Scientist: How does a nanobody grip a surface where greasy leucines lie among polar glutamines and acidic glutamates? That is the problem at this site on PhoP, the alkaline phosphatase synthesis transcriptional regulatory protein from Syntrophus.

The target, possibly a single domain, is: MTQTGKLILVVDDDPNLRLLLAINLEKAGFKTLEASNGVKALQLLQDHKQDPVPDLIVTDAVMPLLDGYGLIREVRSEPAFSRIPLILLTGNDGGQPVENAIRPDSYQKKPFIFSDLLAKVENLLARV

The starting nanobody is: QVQLVESGGSLVQPGGSLRLSCAASGRSISEYSIGWFRQAPGKEREFVAAIAVSVGLTNYADSAKGRFTLSRDNTKNTVYLQMNSLKPDDTAVYYCAAREHLLPPPDPSRWSYWGQGTQVTVSS

This is the structural model for those sequences.
């Protein structure tokens, strides 16, 4: 209940997975924004006139133009966004060492069932 | 490491247009966000507009929206600021700057490389 209405940005170049995630997150009580790549995600973050800042970002690792690690780097580098929790969806080696500037708060390995992702979302949003 | 040189500043009448150039050397502009700042006499340096060159992501200050347009020419390693509908309040020294991140903060201290500036004067 305290997490109802939180805004989640879903970033994935797969339109079917992106829509499925958005629908299921909305059924769970969240609001969603969607972006098909990291550049469009940055554009959404910059447009603060129309949309509030997201409370959490779920991003795919591999996307055209700006990938998930590049998106993390830009989000972390901006004080206005640097505290937004990030979940990285990975189909490959999600366990590789990465520098702090591009480290997500949580990894979700593909393929996955939605309840596993939802548990990670709820856990990150419950933190103070 | 990257060196920036502005050009194109001049005297122009209100309602007129100018195009400023920011020519880079030493490194490709595609490695940077290139931004324009301006400073009027007695005022703080303020953000005008920027482009993350590699991806084309642009950002404009409210005072520039609808009147100013960024473009790039990678073959000349140059970013342009087209300024239309100029007003006396646009009178300033215009500086180009570069940073290695895509998001363009308006705080000048967040920008690593600077040109020497070009004077724009809007006066009848």
């Amino acid at each position: 209940m305290t997490q109802t209405g939180k805004l989640i940005l879903v970033v994935d170049d797969d339109p079917n997975l992106r829509l499925l995630l958005a629908i299921n997150l909305e059924k769970a009580g969240f609001k969603t924004l969607e972006a098909s790549n990291g550049v469009k995600a940055l554009q959404l973050l910059q447009d603060h006139k129309q949309d509030p800042v997201p409370d959490l970002i779920v991003t795919d690792a591999v996307m055209p133009l700006l990938d998930g690690y590049g998106l993390i780097r830009e989000v972390r580098s901006e004080p206005a966004f640097s505290r937004i929790p990030l979940i990285l969806l990975t189909g490959n080696d999600g366990g590789q060492p990465v520098e702090n500037a591009i480290r997500p708060d949580s990894y979700q390995k593909k393929p996955f069932i939605f309840s596993d992702l939802l548990a990670k979302v709820e856990n990150l949003l419950a933190r103070v | 490491q990257v060196q920036l040189v502005e050009s194109g500043g001049s005297l122009v009448q209100p309602g007129g247009s100018l195009r400023l150039s920011c020519a880079a050397s030493g490194r490709s502009i595609s490695e940077y966000s290139i931004g324009w700042f301006r400073q009027a006499p007695g005022k703080e340096r303020e953000f005008v507009a920027a482009i993350a060159v590699s991806v084309g992501l642009t950002n404009y200050a409210d005072s520039a929206k609808g009147r100013f347009t960024l473009s790039r020419d990678n073959t000349k390693n140059t970013v342009y600021l087209q300024m239309n509908s100029l007003k006396p309040d646009d009178t300033a020294v215009y500086y180009c700057a570069a940073r290695e991140h895509l998001l363009p903060p308006p705080d000048p201290s967040r920008w690593s490389y600077w040109g020497q500036g070009t004077q724009v004067t809007v006066s009848s």

Colleague: Every structure and effect on binding here comes from computation, not experiment. Numbering runs sequentially along each chain, without an antibody scheme, and all mutations are in the nanobody.

Scientist: Take P104F, in CDR3. The proline only grazes the target's Gln46.

Colleague: It gives a predicted gain and becomes the current lead. Phe104 lies against Gln46 and hydrogen-bonds to it through the backbone, plausibly because replacing proline frees an amide NH. Elsewhere, binder Asn59 loses its hydrogen bond to Gln46, while binder His101 meets target Ser77.

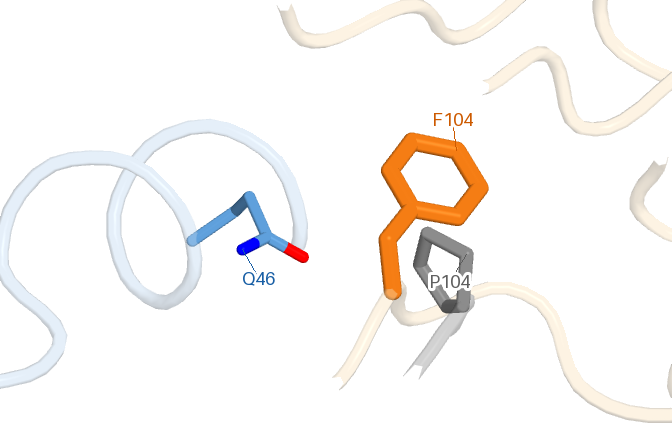
P104F beside target Gln46, with the old side chain gray, the new one orange and target residues blue. In every panel, a dashed line is a polar contact in that particular model; some don't hold up in repeat predictions, and the text doesn't count them.

Scientist: What about P105Y, where the proline just brushes target Glu78?

Colleague: That is a large predicted loss, with no reliable binding pose. Pro105 may help shape the loop.

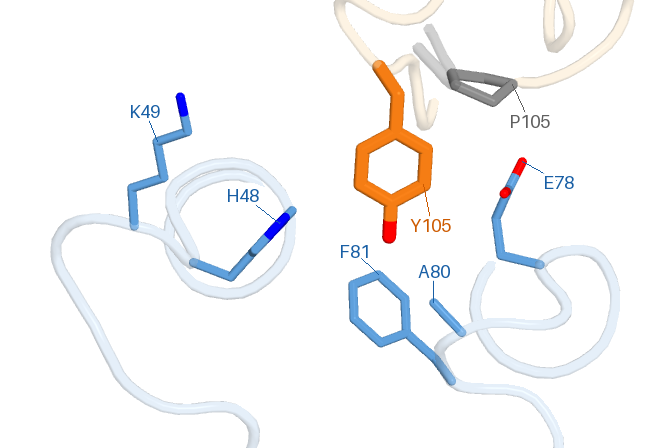
P105Y near target Glu78, Ala80 and Phe81.

Scientist: And L103I/F104W? Leu103 nestles against target Leu42, Gln46, Glu78 and Phe81, and Phe104 holds Gln46.

Colleague: This variant is expected to be a weaker binder. Those contacts persist and Ile103 adds target Glu74, so they don't explain the result.

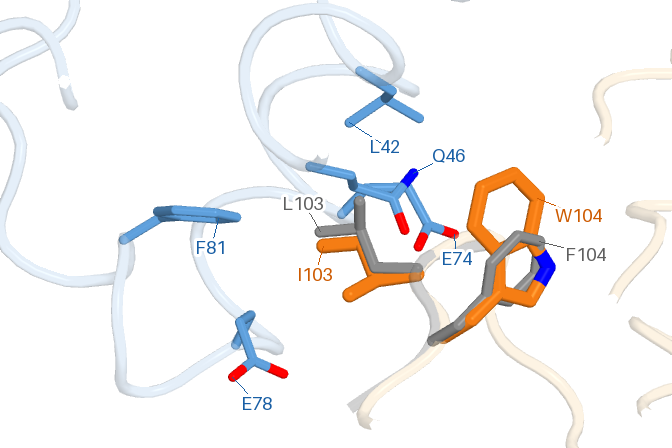
L103I/F104W among target Leu42, Gln46, Glu74, Glu78 and Phe81.

Scientist: L57E/N59H/P105K reaches into CDR2, where Leu57 touches target Gln43 and Asn59 touches target Gln46. It also replaces the proline near target Glu78.

Colleague: The predicted loss is large, and the complex cannot be modelled confidently. Removing Pro105 again is a suspect, but the CDR2 mutations could contribute.

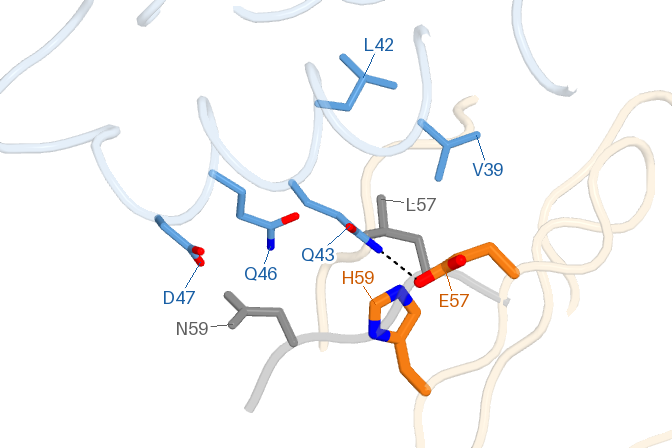
L57E/N59H near target Val39, Leu42, Gln43 and Gln46.

Scientist: How does T58V/L103E/F104S fare? Thr58 skims target Gln43, while Leu103 and Phe104 cover the target patch around Leu42, Gln46 and Phe81.

Colleague: It is expected to be a much weaker binder, and no dependable pose emerges. Glutamate probably suits a greasy spot beside target Glu78 poorly, though its effect isn't isolated.

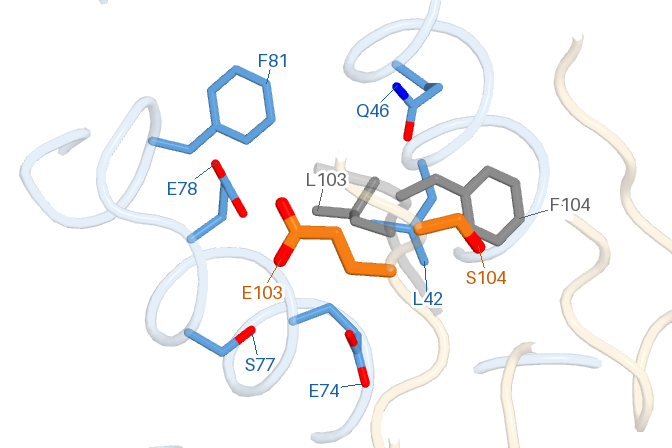
L103E/F104S laid onto the earlier design's pose, near target Leu42, Gln46, Glu78 and Phe81.

Scientist: T58N/L103H/P106Q changes that same threonine and leucine, plus Pro106, which has no lasting target contact.

Colleague: Again there is a large predicted loss, with the placement uncertain. Histidine may be too polar to replace Leu103, or losing Pro106 may loosen the loop.

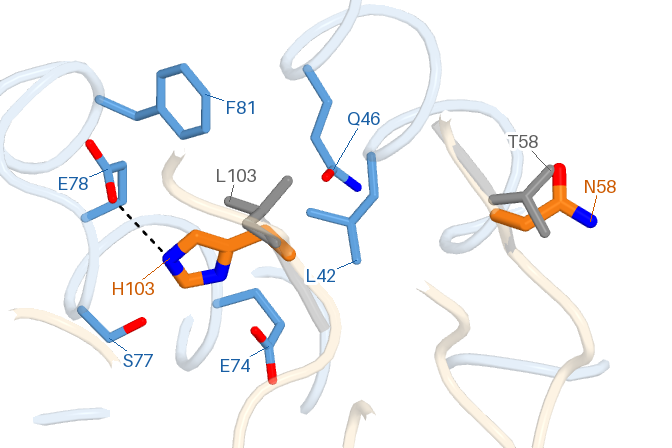
T58N/L103H near target Leu42, Gln46, Glu78 and Phe81.

Scientist: What does S28T do? This CDR1 serine makes no consistent contact with the target.

Colleague: Predicted binding is essentially unchanged, so the current lead keeps serine. Threonine also stays off the interface, which probably explains it.

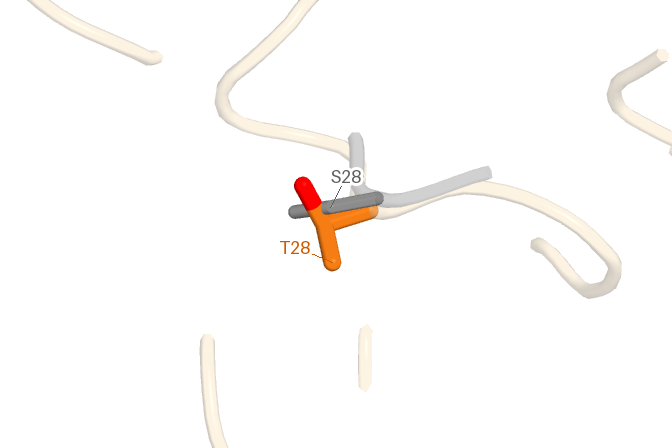
S28T, with no target residue close enough to draw.

Scientist: And E100S? Glu100 is in CDR3, also without a regular partner on the target.

Colleague: The prediction is neutral, and the mutation isn't kept. Ser100 finds no partner either, suggesting this charge matters little.

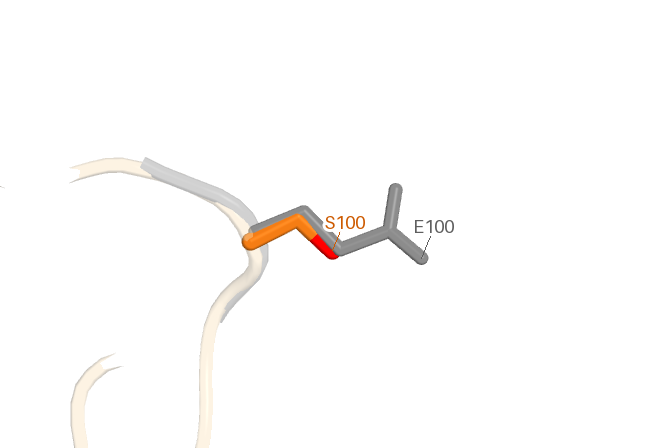
E100S, with no target residue within drawing distance.

Scientist: L103F/F104L swaps two neighbours: the leucine against target Leu42, Gln46, Glu78 and Phe81, and the phenylalanine on Gln46.

Colleague: This variant is expected to be a stronger binder and becomes the current lead. Phe103 keeps the leucine's contacts and adds target Leu45 and Glu74, while Leu104 retains both packing and the backbone bond at Gln46. Binder Leu57 now reaches target Leu42, and binder Thr58 makes a backbone hydrogen bond to Gln46. The ring probably fills the space between the target's helices better, although neither mutation is tested alone.

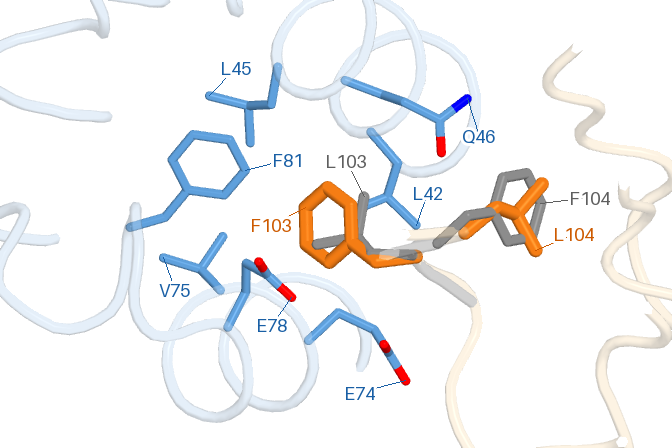
L103F/F104L among target Leu42, Leu45, Gln46, Glu74 and Phe81.

Scientist: Consider V55F/L102G/L104G. Val55 rests on target Val39, and Leu104 on target Gln46. Leu102 contacts target Leu42, Leu66 and Glu74, with a backbone hydrogen bond to that glutamate.

Colleague: A large predicted loss follows, without a trustworthy pose. Two glycines probably strip away packing and make CDR3 floppy, and Phe55 may be too bulky.

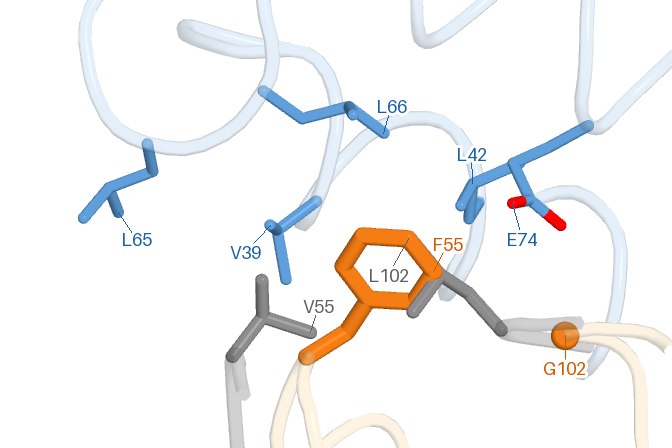
V55F/L102G near target Val39, Leu42, Leu66 and Glu74.

Scientist: I29V/R99K/L102F changes that same Leu102, along with two residues lacking steady target contacts.

Colleague: It brings a predicted gain, and all three mutations enter the current lead. Phe102 preserves the leucine's contacts, Val29 and Lys99 remain off the interface, and binder His101 gains packing and a hydrogen bond with target Glu74. The larger ring may cover target Leu42 and Leu66 more fully, but indirect effects of the other mutations are possible.

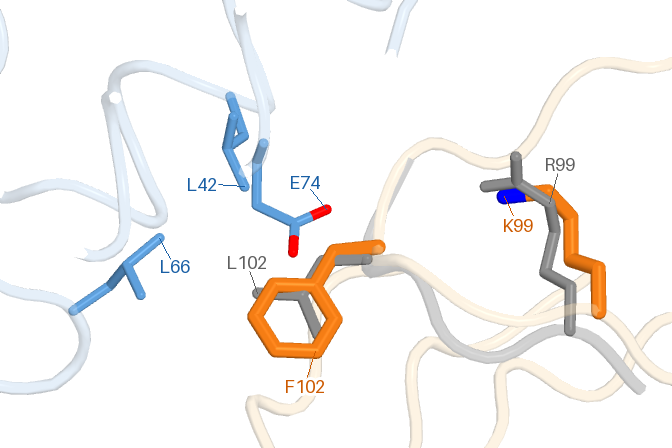
R99K/L102F with target Leu42, Leu66 and Glu74.

Scientist: What about V55Y/H101K? Val55 sits on target Val39, while His101 bonds to target Glu74 and leans against it and Ser77.

Colleague: The variant is expected to be a far weaker binder. Tyr55 still touches Val39, but Lys101 keeps only Ser77, and binder Phe102 loses target Leu66. Positive charge seems no substitute for histidine's fit at Glu74, though the tyrosine could also disturb the interface.

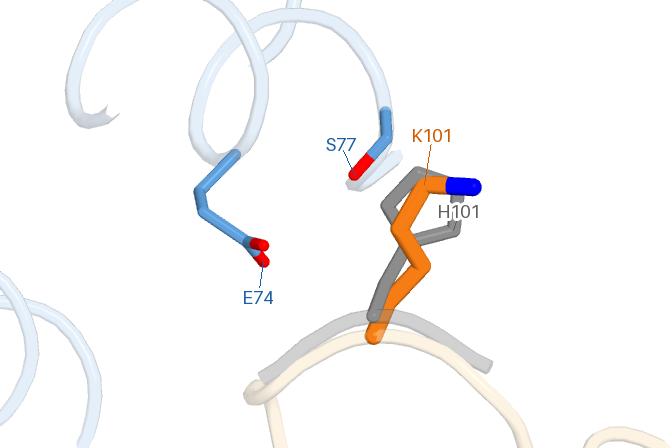
H101K beside target Glu74 and Ser77.

Scientist: And N59Q/F102M/R110I? Asn59 touches target Gln46, Phe102 covers target Leu42, Leu66 and Glu74, and Arg110 forms a salt bridge with target Glu78.

Colleague: That is a predicted loss. Gln59 and Met102 keep the same partners, whereas Ile110 has none. The missing salt bridge is a likely cause, perhaps alongside the missing ring.

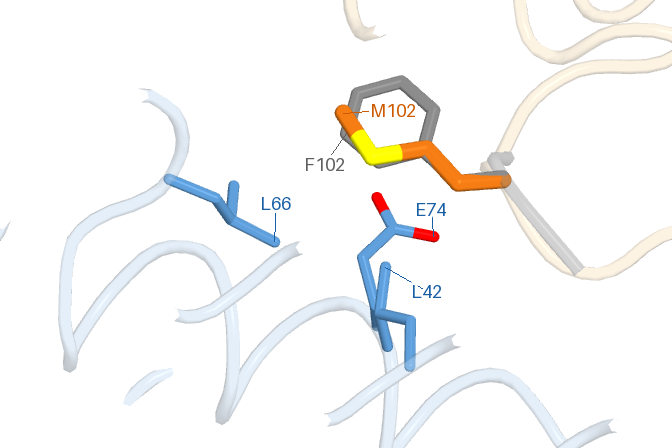
F102M against target Leu42, Leu66 and Glu74.

Scientist: How about L57N/N59L/L104M? Leu57 lies on target Leu42 and Gln43, while Asn59 and the Leu104 backbone engage target Gln46.

Colleague: The predicted loss is large. Asn57 keeps Gln43 and bonds to the backbone of target Val39, but leaves Leu42. Leu59 scarcely reaches Gln46, though Met104 keeps its backbone bond. Binder Thr58 loses its bond to Gln46, and binder Phe102 loses target Leu66. Together, the mutations may shift how the nanobody sits.

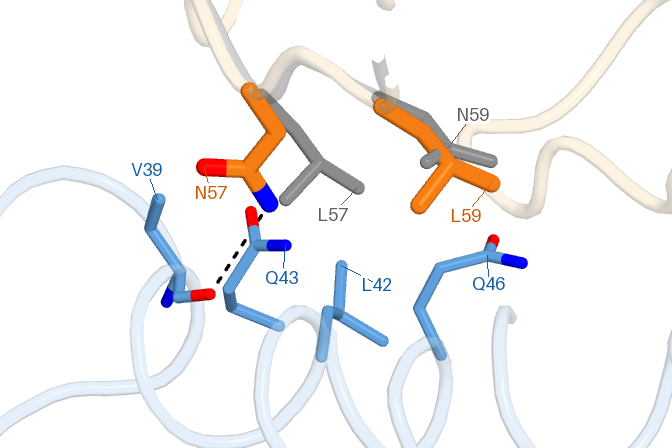
L57N/N59L near target Val39, Leu42, Gln43 and Gln46.

Scientist: In T58Y/L104Q, both original residues make backbone hydrogen bonds to target Gln46. What happens?

Colleague: It is expected to be a much weaker binder. Both bonds survive, Tyr58 adds a backbone bond to target Gln43, and Gln104 adds another hydrogen bond to Gln46. These contacts don't account for the loss.

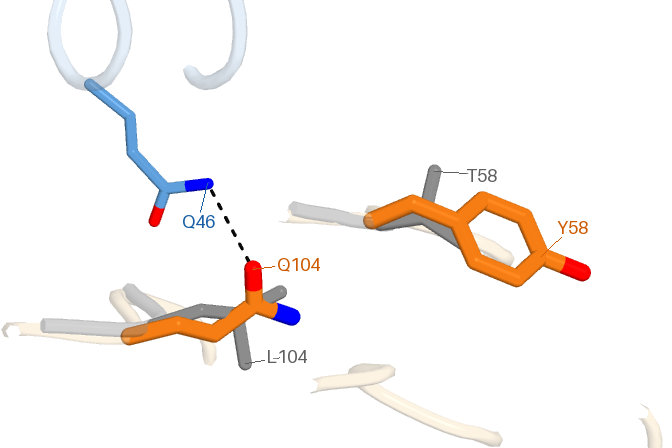
T58Y/L104Q beside target Gln46.

Scientist: Which design comes out best overall?

Colleague: The one carrying I29V/R99K/L102F/L103F/P104L, which is expected to be a much stronger binder than the start and has a confidently modelled interface.

Its sequence is: QVQLVESGGSLVQPGGSLRLSCAASGRSVSEYSIGWFRQAPGKEREFVAAIAVSVGLTNYADSAKGRFTLSRDNTKNTVYLQMNSLKPDDTAVYYCAAKEHFFLPPDPSRWSYWGQGTQVTVSS

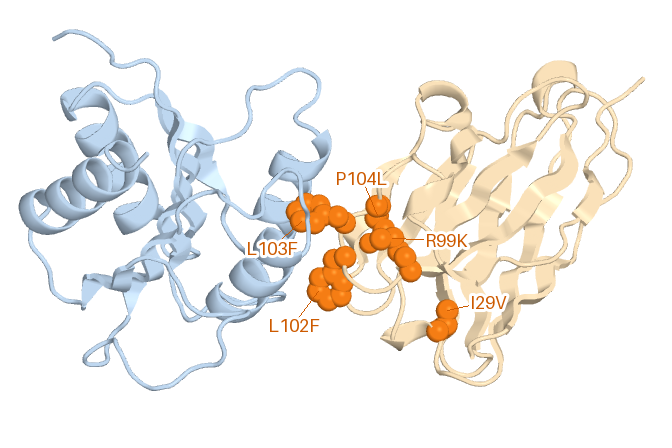
The final complex, with the target pale blue, the binder pale orange and side chains that differ from the start as orange spheres.

Scientist: So what does this target want from a binder?

Colleague: The predictions favor a hydrophobic CDR3 core, with Phe102 over target Leu42 and Leu66, and Phe103 against target Leu42, Leu45 and Phe81. Position 104 supplies a backbone bond to target Gln46, and leucine serves well there. Around that core, they favor binder His101 at target Glu74 and binder Arg110 at target Glu78. In CDR2, Val55 and Leu57 cover target Val39 and Leu42, while the small, polar Thr58 and Asn59 meet Gln46.

They disfavor replacing Pro105. Judging from combined mutations only, they also argue against polar residues at 103, glycines at 102 and 104, and bulky rings at 55. Extra hydrogen bonds alone don't guarantee a predicted gain.